# Designing a minibinder for a MarR family regulator

Target, a MarR family transcriptional regulator from Actinomycetes: MTAARSRRKHHDPDLEIFHLLRAVAVEYGLRQAAFAAEHGMHVTEVRALIRLLDAERAGVDATAGFLGAGLGLNSAGTTAVIDRLERLGLVSRVRDVHDRRRVLLKVEDRAKDLGWSYFGPLIDKTVAVLPGFDERETAAVRLFLQTALDALTSQQT

Starting binder, 86 residues: GDIDEAIAAQQAYIARLRRRVQRLRRRLEGLFAELRAVADDPDADEEKDRIDDAIFETDMDMDEVVELLLAGYSRLGDLPRREAAQ

Predicted starting complex, target first:
């Protein structure tokens, strides 16, 4: 009927879905901070560990430069994070046999176990609903999330 | 000891802030439910404006509590880490 005339950009009930996306991002950050506190880590160290675990899963060589770039840290800050992860027994430095100037960062088994304790509950609670969706529903979720990601990485208002 | 008491106090503070987050979350859910209830009413613009203002205010309260939680977790993490580093 005339529902469209009563809408404003800020009053649109469809904005609730975007607001839920914001809430998820906030809770994800809070979970990282809580996990760091529980394990005697700083949140930057948790973020570093996740980045290294993702790199290993993807078969990507992880150098100090790779890690620092992903975290927005200078070389001194990156070295400090690597040193602390090494002291925790989560990461070790190994030399690249093909280029002795390259030092690669290897995640230890303890780091993989820690990663599972962090990600497992999150996956169980969120991904478990997806088998109940048909192909159109899954495509709509993917489109929304991809659209939101694109919007967040651009300065369009 | 004194360290254990500091940890417990910090954990209790964080727990209070987590409860406040849950209350603010429930308030937002209620506000969006109110907005949906009047979405098709062409004469409800003033009510929609009021609900939108309440959502904005609740978001600002949420942002403040989230910053306090991040700082609180950082302080909690410093307590065990400083002890372990000795």
């Amino acid at each position: 009927m005339t529902a469209a005339r009563s809408r404003r950009k800020h009053h649109d009930p469809d904005l609730e879905i975007f607001h839920l996306l914001r809430a998820v991002a906030v809770e994800y950050g809070l979970r990282q901070a809580a996990f760091a506190a529980e394990h005697g880590m700083h949140v930057t160290e948790v973020r570093a560990l996740i980045r290294l675990l993702d790199a290993e899963r993807a078969g990507v060589d992880a150098t100090a430069g790779f890690l620092g770039a992903g975290l927005g840290l200078n070389s001194a800050g990156t070295t400090a994070v690597i040193d602390r992860l090494e002291r925790l027994g989560l990461v070790s430095r190994v030399r690249d046999v093909h280029d002795r100037r390259r030092v690669l960062l290897k995640v230890e088994d303890r780091a993989k176990d820690l990663g599972w304790s962090y990600f497992g509950p999150l996956i169980d609670k969120t991904v478990a609903v997806l088998p109940g969706f048909d192909e159109r529903e899954t495509a709509a979720v993917r489109l929304f999330l991809q659209t939101a990601l694109d919007a967040l990485t651009s300065q369009q208002t | 000891g004194d360290i254990d008491e500091a940890i417990a106090a910090q954990q209790a503070y964080i727990a209070r802030l987590r409860r406040r987050v849950q209350r603010l979350r429930r308030r937002l859910e209620g506000l969006f439910a109110e907005l949906r209830a009047v979405a098709d009413d062409p004469d409800a613009d003033e009510e929609k404006d009021r609900i939108d203002d309440a959502i904005f205010e609740t978001d600002m309260d949420m942002d403040e509590v989230v910053e306090l939680l991040l700082a609180g977790y950082s302080r909690l993490g410093d307590l065990p880490r400083r002890e372990a580093a000795q």

The binder's two helices, joined by a loop, lie along an extended site. On the target, it runs from His11 and Pro13 through a charged helical stretch (Glu16, His19, Arg22, Glu27), then across a nonpolar patch (Leu30, Ala33, Ala34, Ala37) to His42.

Every structure and outcome here is computed, and none comes from measurement. Each candidate adds one binder mutation to the baseline, the best design so far.

## The His42 edge and the charged stretch

True or false: Arg81Gln strengthens binding to the target.

Prediction: False; binding is essentially unchanged. Near the end of the binder's second helix, Arg81 hydrogen-bonds to target His42 and forms a salt bridge with Glu45, but sits close to the target's positive Arg84. Glutamine makes no lasting contact, and binder Tyr73 loses its contact with target Ala37. Lost attraction and relieved repulsion may cancel. The starting design remains the baseline.

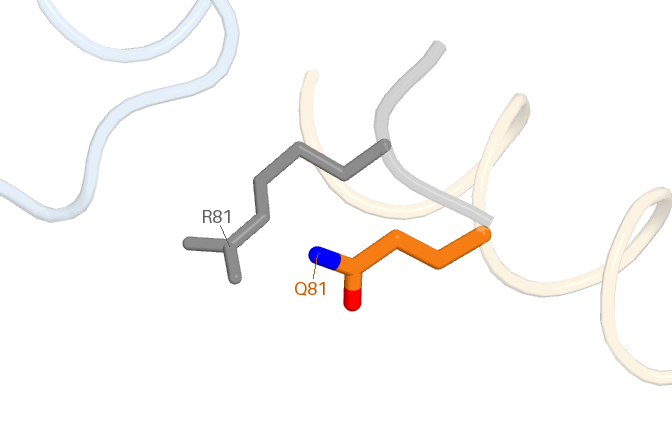
Arg81Gln, with the old binder overlaid on the new pose, old side chain gray and new orange; target residues, blue in close-ups, are too distant to appear here. Only one of the repeated predictions is pictured each time, with dashes for its possible hydrogen bonds; the text follows the consensus of the predictions, so the two can differ.

With Gly77Ala, does the binder become less sticky toward the target?

Prediction: No, it is about equally sticky. Glycine in the second helix only grazes target Ala37, whereas alanine's methyl group rests against it. The addition seems too small to matter and is not kept.

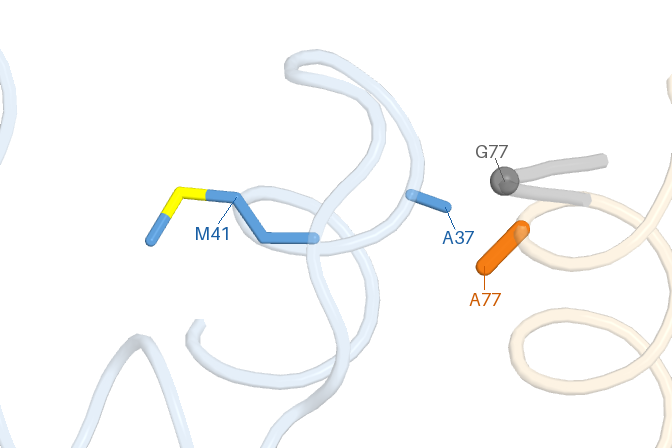
Gly77Ala beside target Ala37 and Met41.

Is binding impaired by Asp59Asn?

Prediction: No, it is preserved. In the second helix, Asp59 hydrogen-bonds to target His19 and forms a salt bridge with target Arg22. Asparagine, similar in size but neutral, replaces both with packing against Arg22, suggesting that the charge is dispensable. The baseline keeps aspartate.

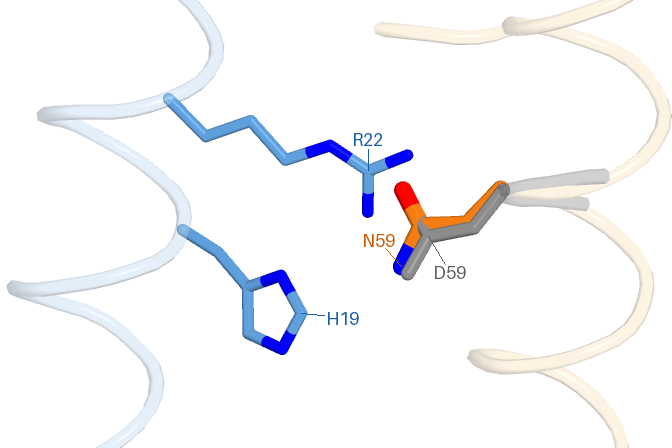
Asp59Asn with target His19 and Arg22.

True or false: Asp45Glu would cost the binder some of its binding.

Prediction: False; binding is retained. Either acid, early in the second helix, merely brushes target His11. Elsewhere, binder Arg36 gains contact with target Pro13 while binder Arg81 lets go of target His42. The baseline stands.

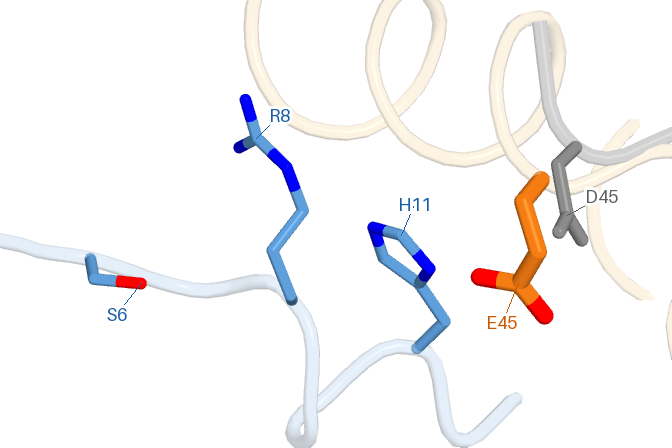
Asp45Glu near target Ser6, Arg8 and His11.

## The target's N-terminal segment

True or false: Asp52Trp strengthens binding.

Prediction: True, binding improves. Asp52, in the second helix, lies against target His11. Tryptophan instead reaches target Arg7 and Leu15 and hydrogen-bonds to Asp12, which binder Leu35 now touches too. Its broad ring and NH donor plausibly suit this mixed surface, outweighing the loss of binder Lys48's packing and Asp49's hydrogen bond at target His11, and of binder Arg81's hydrogen bond to target His42. This candidate becomes the baseline.

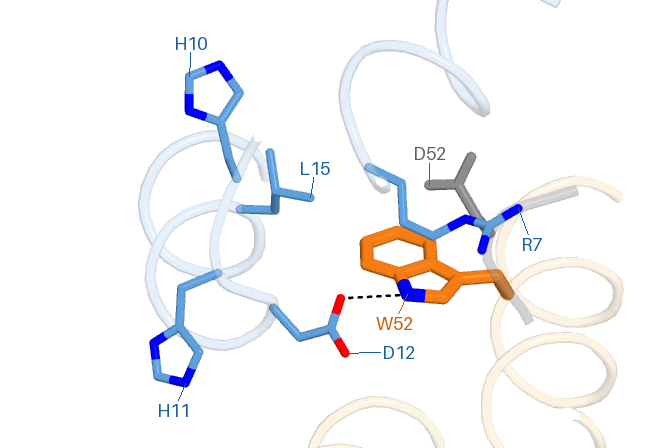
Asp52Trp among target Arg7, His11, Asp12 and Leu15.

## The binder's C-terminal end and first helix

Does Asp78Glu make the binder less sticky?

Prediction: No, it is about as sticky as before. Asp78, late in the second helix, has no stable partner, and the longer glutamate only skims target His42. The mutation is left behind.

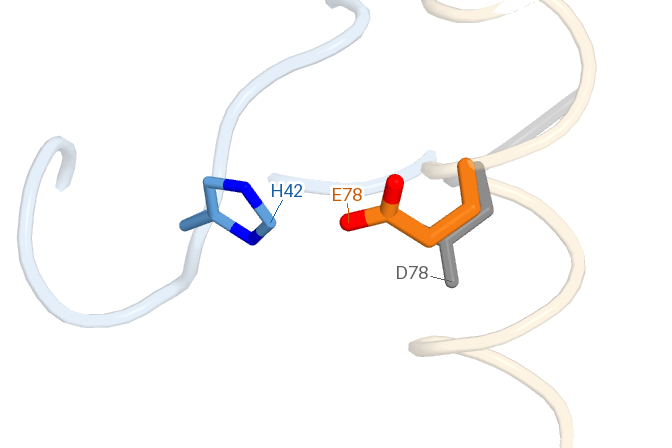
Asp78Glu near target His42.

Is binding impaired by Arg82Glu?

Prediction: No, it is preserved. Neither side chain holds on to the target from this end of the second helix, which may be why reversing the charge matters so little. Arg82 stays.

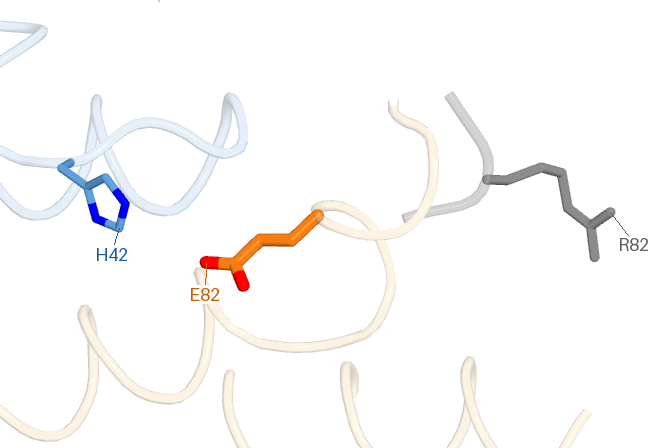
Arg82Glu near target His42, with the old binder overlaid on the new pose.

True or false: Arg25Trp would cost the binder some binding.

Prediction: False; binding is retained. Arg25, in the first helix, forms a salt bridge with target Glu27. Tryptophan hydrogen-bonds to that glutamate and spreads over target Ala23 and Val26, while binder Asp59 gains packing against target Arg22. Trading a charge pair for nonpolar contact appears to break even, and the baseline is unchanged.

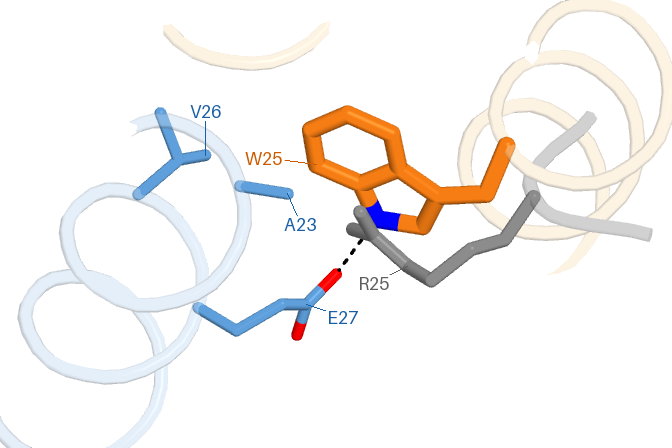
Arg25Trp with target Ala23, Val26 and Glu27.

True or false: Pro80Asn strengthens binding to the target.

Prediction: True, binding improves. Pro80, late in the second helix, has no lasting target contact, whereas asparagine hydrogen-bonds to the backbone of target Ala37. Neighbouring Arg81 also settles against target Gly40 and bonds to the backbone of target Met41. The new amide probably helps, and removing proline's rigid ring may let this end adjust. Pro80Asn joins Asp52Trp in the baseline.

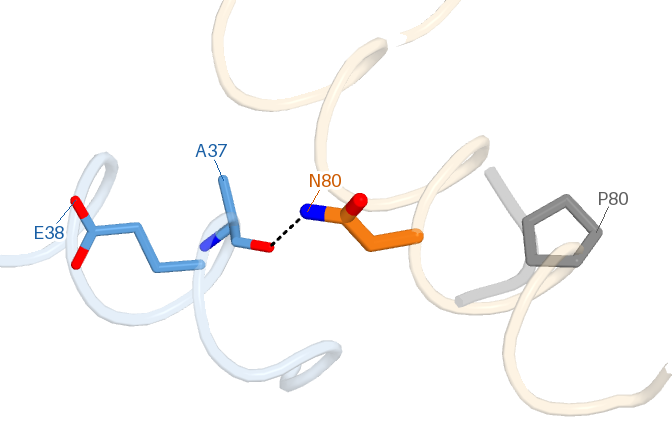
Pro80Asn beside target Ala37 and Glu38.

With Arg81Asp, does the binder become less sticky?

Prediction: No, it is about equally sticky. Arginine's contacts with the target loop at Gly40, Met41 and His42 give way to a salt bridge between aspartate and target Arg84. This edge apparently offers a partner for either side chain. The baseline keeps Arg81.

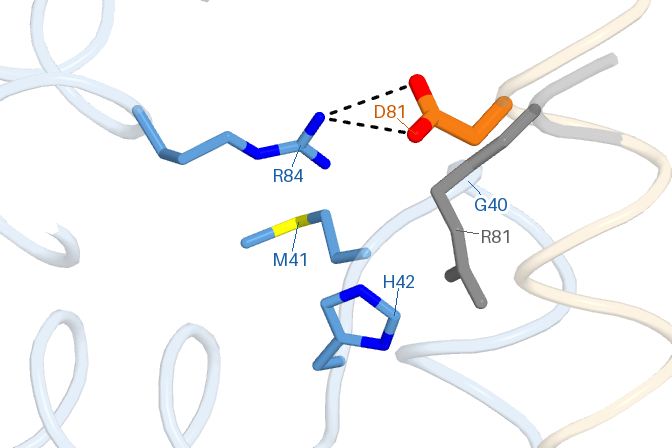
Arg81Asp with target Gly40, Met41, His42 and Arg84.

## The nonpolar patch and the binder's loop

Is binding impaired by Tyr73Phe?

Prediction: No, it is preserved. From the second helix, either ring covers target Ala33, Ala34 and Ala37, so the hydroxyl seems unnecessary. A distant salt bridge from binder Arg18 to target Glu27 disappears without evident cost. Tyrosine stays.

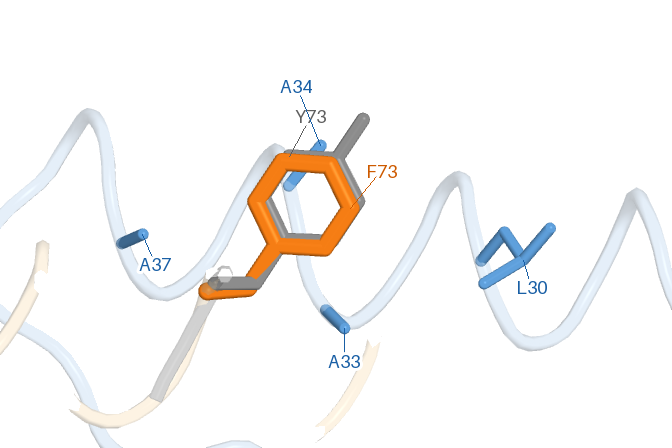
Tyr73Phe with target Leu30, Ala33, Ala34 and Ala37.

True or false: Tyr73Val would cost the binder some of its binding.

Prediction: True, a great deal of binding is lost. Of the three target alanines under tyrosine, valine reaches only Ala33. Binder Arg81 also loses target Gly40 and Met41, and binder Ala39 loses target Pro13, although binder Asp63 gains a salt bridge with target Arg22. Valine is probably too short to cover this shallow surface, and its branching suits helices poorly. The baseline stands.

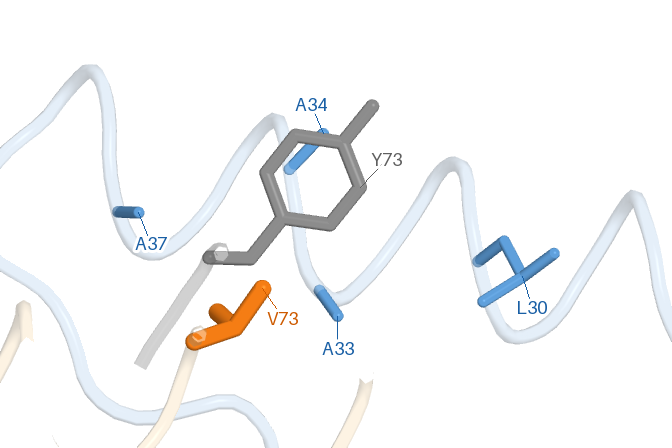
Tyr73Val with target Leu30, Ala33, Ala34 and Ala37.

True or false: Asp43Glu strengthens binding.

Prediction: False; binding is essentially unchanged. This position lies in the binder's connecting loop, where neither acid steadily engages the target. The mutation is not carried forward.

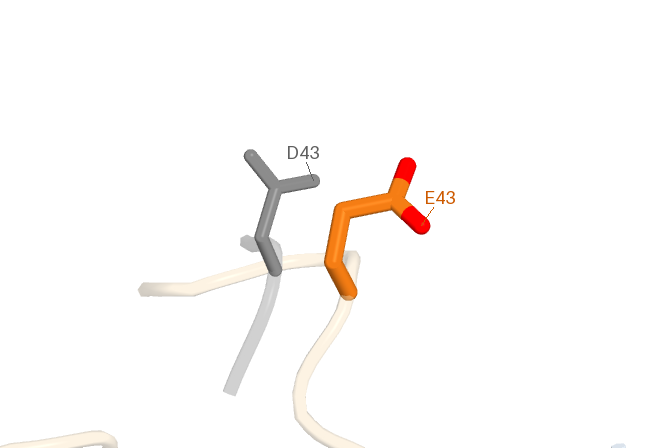
Asp43Glu, with no target residue near enough to show.

Does Tyr73Pro leave the binder less sticky toward the target?

Prediction: Yes, far less sticky. The ring that covers the target's three alanines is gone, and the candidate cannot be placed reliably, so its contacts are unknown. Proline lacks a backbone NH and may also distort the second helix. The baseline keeps Tyr73.

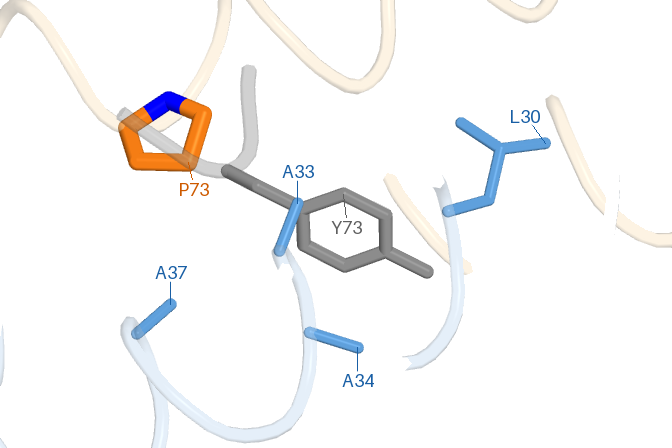
Tyr73Pro overlaid on the earlier design's pose, with target Leu30, Ala33, Ala34 and Ala37.

Is binding impaired by Leu70Glu?

Prediction: No, it is preserved. Leu70, in the second helix, presses against target Leu30, which glutamate hardly reaches. Binder Val66 and Leu69 also cover that leucine, perhaps making a third contact expendable. Leu70 stays.

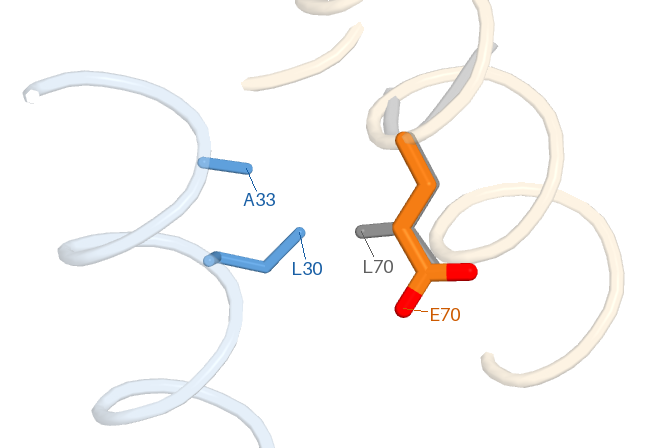
Leu70Glu near target Leu30 and Ala33.

## Around target His19 and Arg22

True or false: Asp59Leu would cost the binder some binding.

Prediction: True, and the loss is large. Leucine still touches target His19 but gives up aspartate's hydrogen bond to it and the salt bridge with target Arg22, which pairs with binder Asp63 instead. Binder Leu28 and Ala39 lose target His19 and Pro13 respectively, and binder Trp52 loses its hydrogen bond to target Asp12. Since asparagine is tolerated, albeit on an earlier baseline, leucine's nonpolar bulk is a likelier cause than the missing charge. The baseline keeps Asp59.

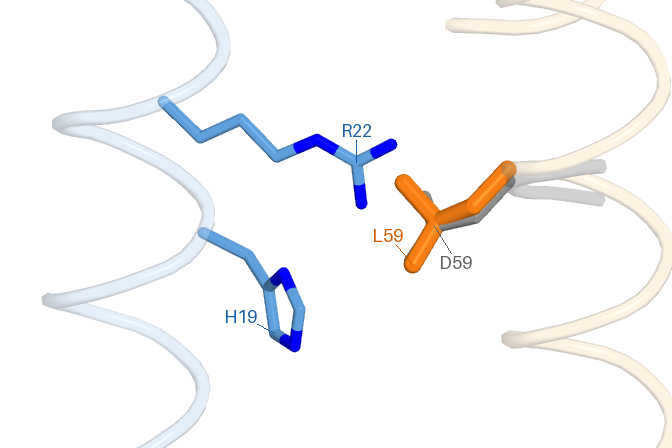
Asp59Leu with target His19 and Arg22.

## The whole interface

The best design carries Asp52Trp and Pro80Asn and is predicted to bind far better than the starting binder.

Final sequence: GDIDEAIAAQQAYIARLRRRVQRLRRRLEGLFAELRAVADDPDADEEKDRIWDAIFETDMDMDEVVELLLAGYSRLGDLNRREAAQ

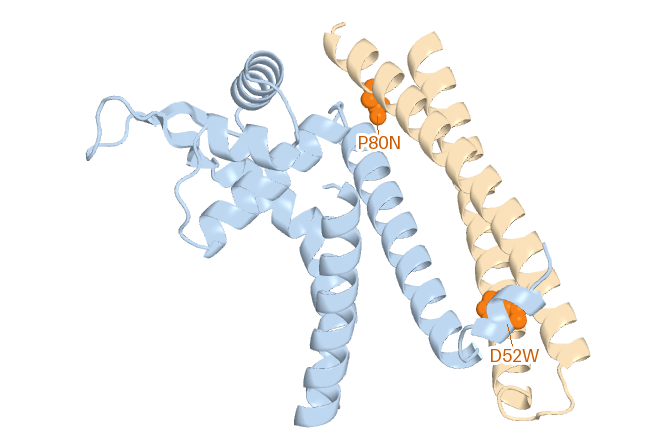
The final complex, with the target pale blue, the binder pale orange, and the side chains from Asp52Trp and Pro80Asn as orange spheres.

What does this target want from a binder?

The predictions favor an anchor at each end of the site: tryptophan at binder position 52, combining packing with a hydrogen bond around target Leu15 and Asp12, and asparagine at 80, bonding to the backbone of target Ala37. Between them, they favor a small polar residue at 59, aspartate or asparagine, facing target His19 and Arg22, and an aromatic ring at 73, tyrosine or phenylalanine, over the target's alanines.

Binder positions 25, 70 and 81 touch the target but accept quite different side chains, while the mutations tried at 43, 45, 77, 78 and 82 make little predicted difference. The choices to avoid are leucine at the polar position 59, and valine or proline in place of the ring at 73.